# Shaping a minibinder against the Rieske domain of chlorophyllide a oxygenase

The target was the Rieske domain of chloroplastic chlorophyllide a oxygenase from *Chlamydomonas reinhardtii*: WYPAEFSARLPKDTLVPFELFGEPWVMFRDEKGQPSCIRDECAHRGCPLSLGKVVEGQVMCPYHGWEFNGDGACTKMPSTPFCRNVGVAALPCAEKDGFIWV

The starting design was a helical minibinder of 66 residues: QSPAARREVRRQFLRMLRRQAREEGVSEGKTRRVLRKVAREFDKAPSAPPSLFVRLYALFRRLLAQ

Predicted complex (target, then binder):
């Protein structure tokens, strides 16, 4: 486990990007306030998810409004049934001692 | 634990601490001195478990209070 951020710097409804070994990730809190970390690349067209927003604990991609949960699974596809079995990679994520750990 | 992984985590952790010190208005000189001491303690440890980072953060806070 490595410290990715302070707990106080990941408020609800916020997308916090970070890089691990040259790979892009984004952190956010789910609807229960638990931290999540998923790859910062939308499964649809590769748009950075960190450019979107958090809606009801899901990350909404700004390109076509696809939503992803904290496990990286696509949970909403507003305008197409394509990619219904897709998602993005997720990292294990925990919160303790004032840190977000990945 | 690869040397590259340890180096990346060290850099990220020190950056988090530096950002916090600057946000609290700590002078650049004091920030640099404190972070040098924290980095030295990190480098002494044979591994980097979560407890190390908790201890290093406590050290960081104590040194800032001096």
């Amino acid at each position: 486990w490595y410290p990715a951020e302070f707990s106080a710097r990941l408020p609800k409804d916020t997308l916090v990007p970070f890089e691990l070994f040259g790979e892009p990730w984004v952190m956010f809190r789910d609807e229960k306030g638990q931290p999540s970390c998923i790859r910062d690349e939308c499964a649809h067209r590769g748009c950075p998810l960190s450019l979107g927003k958090v809606v009801e604990g899901q990350v909404m991609c700004p390109y076509h409004g696809w939503e992803f949960n904290g496990d990286g699974a696509c949970t909403k596809m507003p305008s197409t049934p394509f990619c219904r079995n897709v998602g993005v990679a997720a990292l294990p994520c925990a919160e303790k001692d004032g840190f977000i750990w990945v | 634990q690869s040397p590259a992984a340890r180096r990346e985590v060290r850099r990220q952790f020190l950056r988090m601490l530096r950002r916090q010190a600057r946000e609290e208005g700590v002078s650049e000189g004091k920030t640099r001195r404190v972070l040098r001491k924290v980095a030295r303690e990190f480098d002494k440890a044979p591994s980097a478990p979560p407890s190390l980072f908790v201890r290093l953060y406590a050290l960081f806070r104590r040194l800032l209070a001096q």

The site lay mainly on target strands rich in aromatic side chains. Helix 1 of the binder ran from target Phe21 and Tyr2, across Pro3, Ala4 and Phe6, to the charged Glu5 and Arg9. Helix 3 rested against target Pro3, Phe6, Asp97, Phe99 and Trp101. All structures were modeled, so every binding effect described here is a prediction and not a measurement.

Each mutant was built on the running best, initially the starting design, and compared with it.

## Helix 3 and the preceding loop

The first mutation, Val54Met, lengthened a binder side chain that rested against target Asp97. It was predicted to destabilize the complex and was set aside. The methionine reached target Phe99 and Trp101 as well as Asp97, and binder Phe53 gained contact with target Tyr2. These added contacts did not explain the loss.

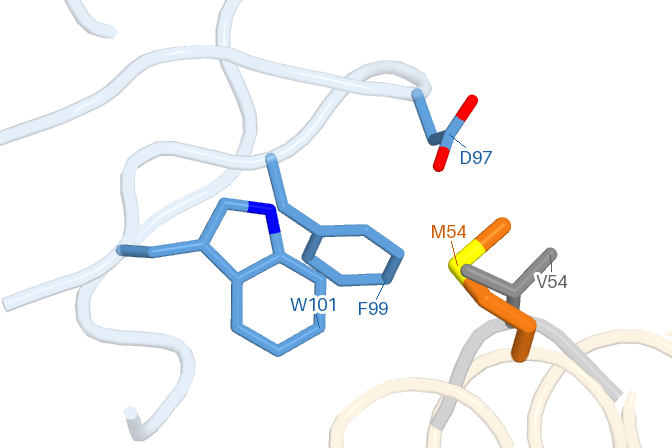
Val54Met near target Asp97, Phe99 and Trp101, with the old side chain in gray, the new one in orange and target residues in blue. Dashes in these pictures mark polar contacts in a single prediction; only those that persist from model to model count as bonds in the text.

Ala48Asp placed a negative charge in a binder loop, where alanine had made no lasting contact with the target. Predicted stability was essentially unchanged, and the starting design remained the running best. The aspartate only grazed target Trp1, probably too peripheral a contact to matter.

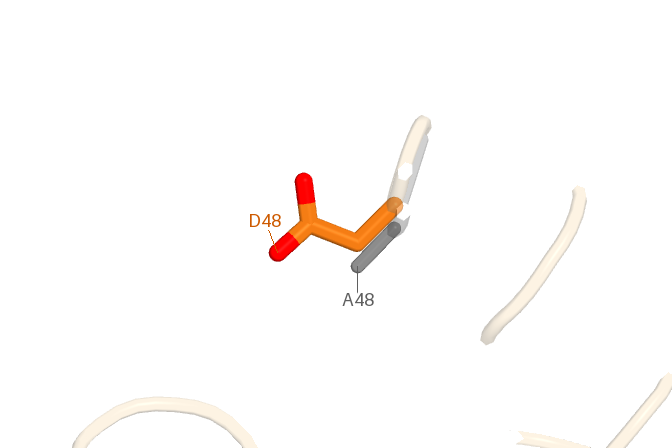
Ala48Asp, with no target residue near enough to be drawn.

Tyr57Phe+Arg61Gln altered helix 3, where Tyr57 lay against target Phe6 and Phe99 and Arg61 had no steady target partner. The pair was predicted to destabilize the complex severely and was discarded. The mutant could not be placed on the target with confidence, so contacts offered no explanation, and this result alone could not separate the two mutations.

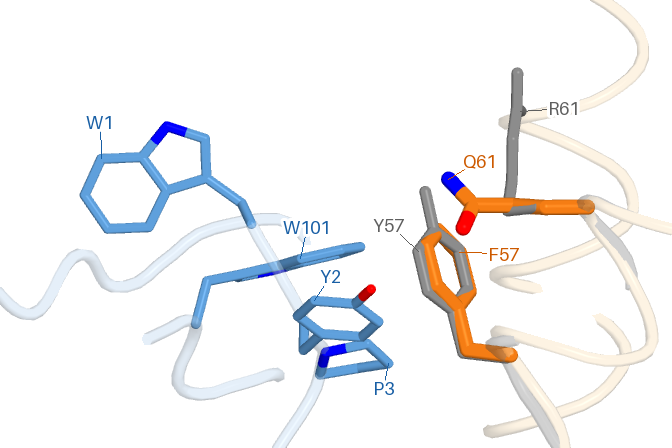
Tyr57Phe+Arg61Gln, with the old binder laid onto the new pose near target Trp1, Tyr2, Pro3 and Trp101.

## The middle of helix 1 and the interface rim

Gln12His replaced a helix 1 glutamine that only brushed target Phe18. This mutation was predicted to stabilize the complex, and the mutant became the running best. His12 formed hydrogen bonds to the backbone of target Pro3 and Ala4 while packing against Ala4 and Phe18. Its flat, polar ring probably suited a spot where available backbone groups adjoined nonpolar side chains.

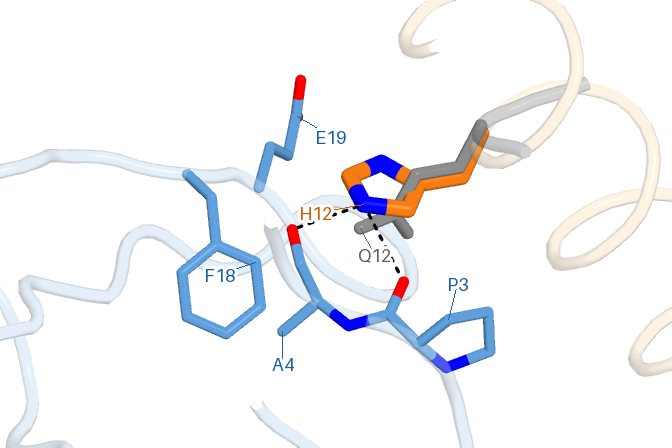
Gln12His beside target Pro3, Ala4, Phe18 and Glu19.

Gln1Phe changed the binder's first residue, which had hydrogen-bonded to target Tyr2 in the starting model but had no steady partner in the running best. A large destabilization was predicted, and Gln1 stayed. The phenylalanine merely skimmed target Trp1. It may have left a hydrophobic ring exposed, although the contacts did not account for so large an effect.

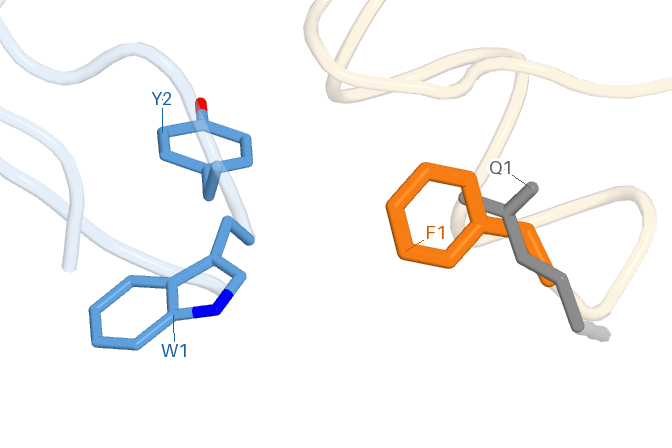
Gln1Phe near target Trp1 and Tyr2.

Pro50Tyr put an aromatic ring on helix 3, where proline had touched target Trp101. The complex was predicted to be less stable, so the mutation was dropped. Tyr50 packed against target Lys96, Asp97 and Trp101 and hydrogen-bonded to Asp97. Accommodating its bulk may have cost more than these contacts returned.

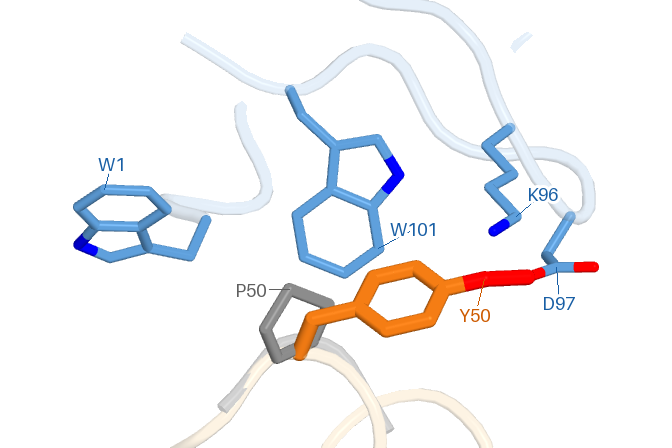
Pro50Tyr with target Trp1, Lys96, Asp97 and Trp101.

Glu23Trp replaced the helix 1 glutamate that formed a salt bridge with target Arg9. It was predicted to destabilize the complex and was not kept. Tryptophan lay against Arg9, while binder Arg19 lost contact with that residue. An aromatic face was apparently a poor substitute for a complementary charge.

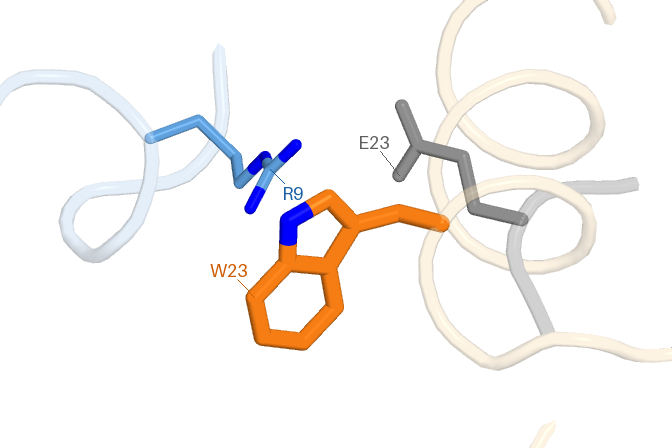
Glu23Trp beside target Arg9.

Gln1Trp returned to the binder's terminal glutamine, still without a lasting target contact. The prediction was a strongly destabilized complex, and the running best stood. The new ring made only glancing contact with target Trp1, though binder His12 gained a hydrogen bond to target Tyr2. Together with Gln1Phe, this suggested that large aromatics were ill suited to the terminus.

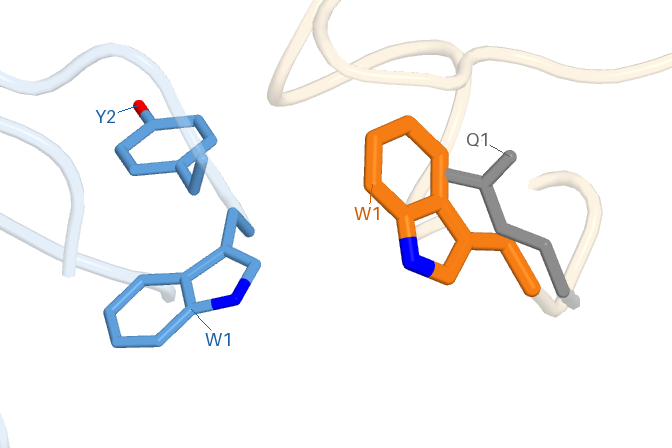
Gln1Trp near target Trp1 and Tyr2.

## Polar side chains along helix 1

Glu23Asp shortened the binder side chain paired with target Arg9 while preserving its charge. Predicted stability hardly moved, and Glu23 was retained. Aspartate kept the salt bridge, and binder Gln20 added a hydrogen bond to the same arginine. Set beside the tryptophan mutant, this implied that charge mattered more here than exact reach.

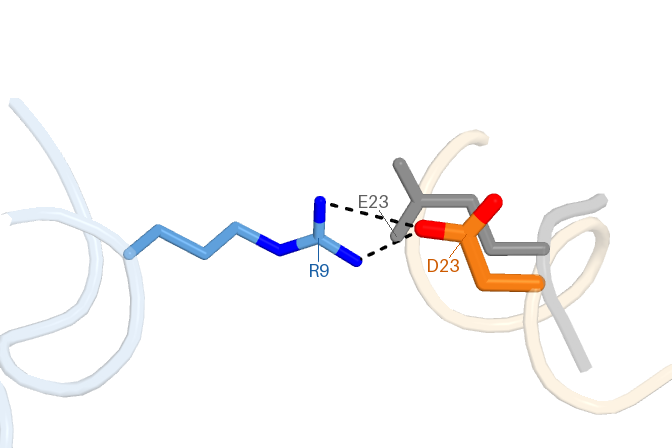
Glu23Asp beside target Arg9.

Gln20Ala trimmed a binder residue that lightly touched target Phe6. The mutation was predicted to be roughly neutral and was not carried forward. Alanine grazed Phe6 too, and binder His12 lost its hydrogen bond to the backbone of target Pro3. The glutamine side chain seemed to contribute little.

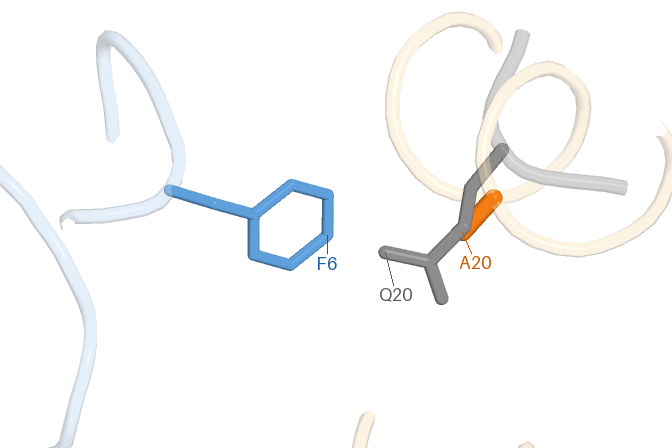
Gln20Ala near target Phe6.

Glu8Asp shortened a binder residue that packed against target Phe21 and hydrogen-bonded to its backbone. It was predicted to stabilize the complex slightly, and Asp8 joined His12 in the running best. Aspartate only brushed target Leu20, Phe21 and Gly22, but binder Val9, Met16 and Gln20 gained contacts with target Phe21, Pro3 and Phe6, respectively. The shorter side chain may have let the rest of the helix settle more closely.

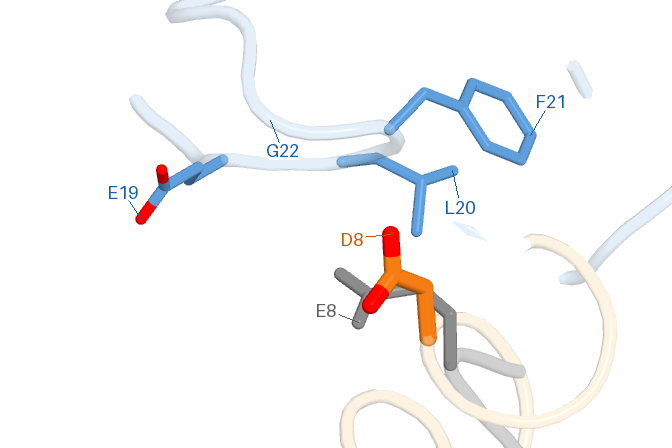
Glu8Asp with target Glu19, Leu20, Phe21 and Gly22.

Arg19Asn removed a binder charge with mixed surroundings: the arginine formed a salt bridge with target Glu5 but also lay against the positive target Arg9. The mutation was predicted to destabilize the complex, and Arg19 remained. Asparagine made no steady target contact. The salt bridge and packing had probably outweighed any repulsion between the arginines.

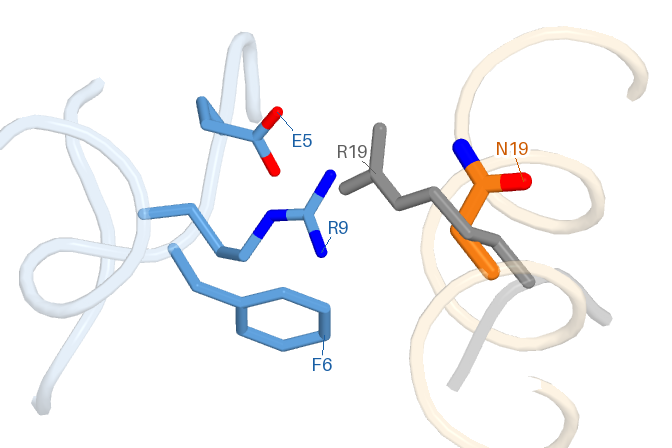
Arg19Asn near target Glu5, Phe6 and Arg9.

## Aromatic rings across both helices

Phe53Glu introduced a charge on helix 3, where the ring had contacted target Tyr2, Pro3 and Trp101. A less stable complex was predicted, and the mutant was set aside. Glutamate still touched Pro3 and Trp101 but lost Tyr2. Helix 1 contacts also rearranged, with binder His12 leaving target Phe18 and binder Phe13 leaving target Pro3. A carboxylate likely gave up favorable hydration among these largely nonpolar neighbors.

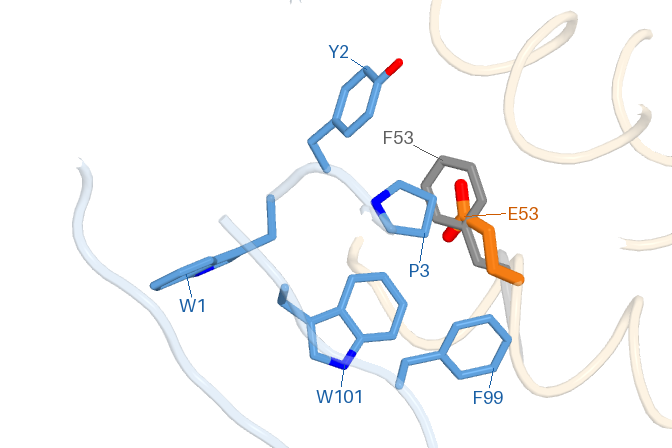
Phe53Glu with target Trp1, Tyr2, Pro3, Phe99 and Trp101.

Phe13Met exchanged the binder ring lying against target Pro3 and Phe99 for a flexible hydrophobic chain. This was predicted to destabilize the complex greatly, so Phe13 was kept. Methionine held no lasting target contact, and the packing gained with Glu8Asp disappeared. Hydrophobicity alone seemed insufficient, perhaps because the rigid ring helped seat the whole helix.

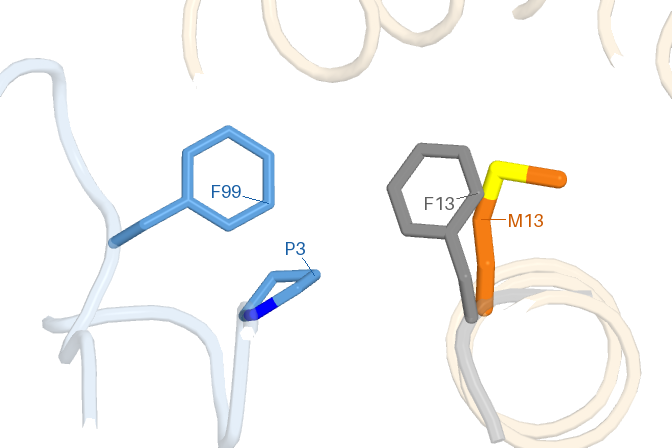
Phe13Met beside target Pro3 and Phe99.

His12Ile replaced the binder histidine, which by then touched target Ala4, Phe18 and Leu20 and hydrogen-bonded to the Ala4 backbone. Predicted stability fell, and His12 stayed. Of those contacts, isoleucine kept only the packing on Ala4. Its side chain cannot form hydrogen bonds, which supported the inference that this position favored a ring with polar atoms.

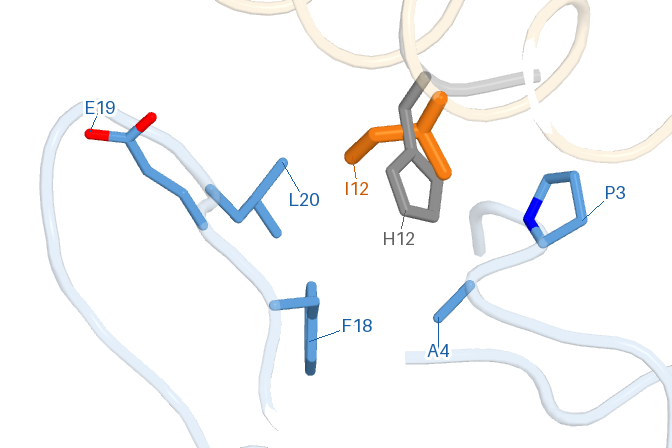
His12Ile with target Pro3, Ala4, Phe18, Glu19 and Leu20.

Tyr57Phe, now made alone, removed the hydroxyl from the binder ring that rested on target Phe6 and Phe99. It was predicted to leave stability about the same, and the running best kept tyrosine. Phenylalanine preserved both contacts, so the hydroxyl appeared dispensable. The earlier loss with Tyr57Phe+Arg61Gln therefore pointed toward Arg61Gln or the combination, although the binder had since changed at other positions.

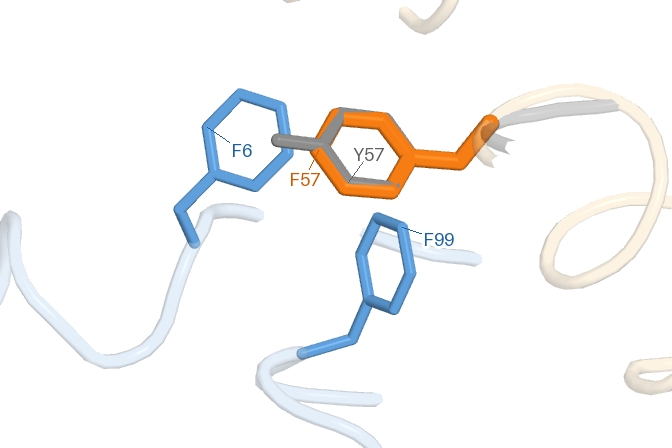
Tyr57Phe beside target Phe6 and Phe99.

## The edge around target Trp1 and Trp101

Ala5Tyr+Pro50Leu enlarged a residue on each contacting helix. Binder Ala5 had touched target Phe21, and binder Pro50 had touched target Trp101. Together the mutations were predicted to stabilize the complex slightly, and both entered the running best. Tyr5 packed against target Tyr2 and Phe21 and hydrogen-bonded to the backbone of Trp1, while Leu50 contacted target Trp1 and Trp101. Binder Asp8 also gained hydrogen bonds and packing with target Tyr2. Some packing elsewhere along helix 1 was lost, perhaps limiting a gain that could not be assigned to either mutation alone.

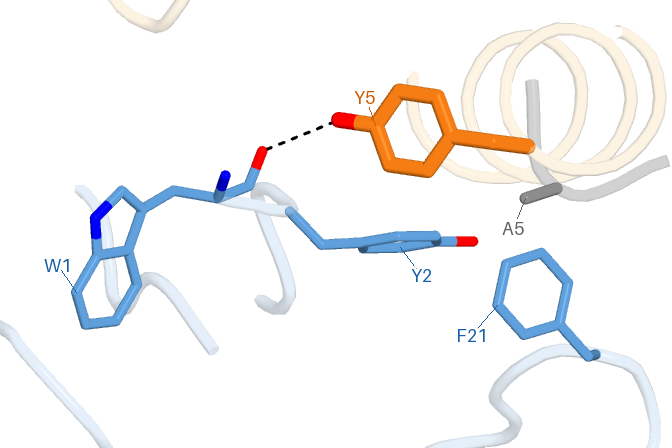
Ala5Tyr near target Trp1, Tyr2 and Phe21.

Leu50Ser put a small polar residue in place of the binder leucine spanning target Trp1 and Trp101. A slight further stabilization was predicted, making this mutant the running best. Serine kept the Trp101 contact and gave up Trp1, so leucine's extra reach appeared unnecessary. Serine often suits the beginning of a helix, and a preference for small residues here would also fit the Pro50Tyr result.

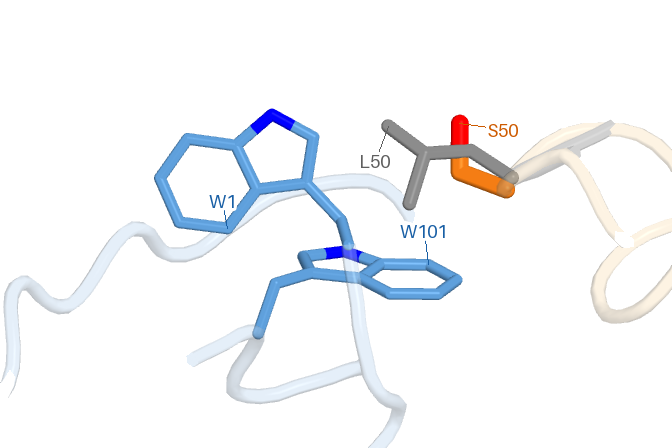
Leu50Ser beside target Trp1 and Trp101.

## The whole interface

The best design overall carried Ala5Tyr+Glu8Asp+Gln12His+Pro50Ser. It was predicted to form a far more stable complex than the starting design, with moderate confidence in the modeled interface.

Its sequence was: QSPAYRRDVRRHFLRMLRRQAREEGVSEGKTRRVLRKVAREFDKAPSAPSSLFVRLYALFRRLLAQ

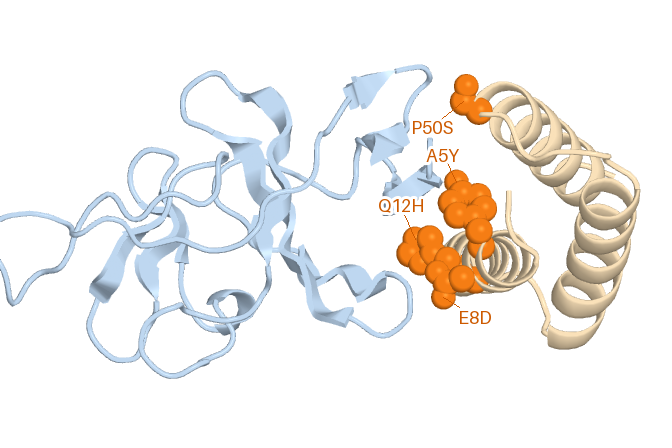
The whole final complex, with the target in pale blue, the binder in pale orange and side chains that differ from the start as orange spheres.

Against this target, the predictions favored a nonpolar center covering target Pro3, Phe6, Phe99 and Trp101. Binder positions 13 and 53 did best with phenylalanine, while position 57 accepted tyrosine or phenylalanine. Binder Met16 also packed in this center but was never varied.

Around the center, they favored polar groups with specific partners: histidine at binder position 12 for the backbone of target Pro3 and Ala4, arginine at 19 for target Glu5, and either acidic residue at 23 for target Arg9. Smaller predicted gains came from aspartate at 8 and from serine in place of leucine at 50. Tyrosine at 5 fitted against target Tyr2 and Phe21, though its effect was never isolated.

The predictions disfavored large aromatics at binder positions 1, 23 and 50, methionine at 13 or 54, a negative charge at 53, and the tested replacements of His12 and Arg19. They also suggested caution in changing binder Arg61, despite its lack of steady target contact. Added contacts alone were an unreliable guide to predicted stability, which seemed to depend more on matching each side chain's shape and polarity to its surroundings.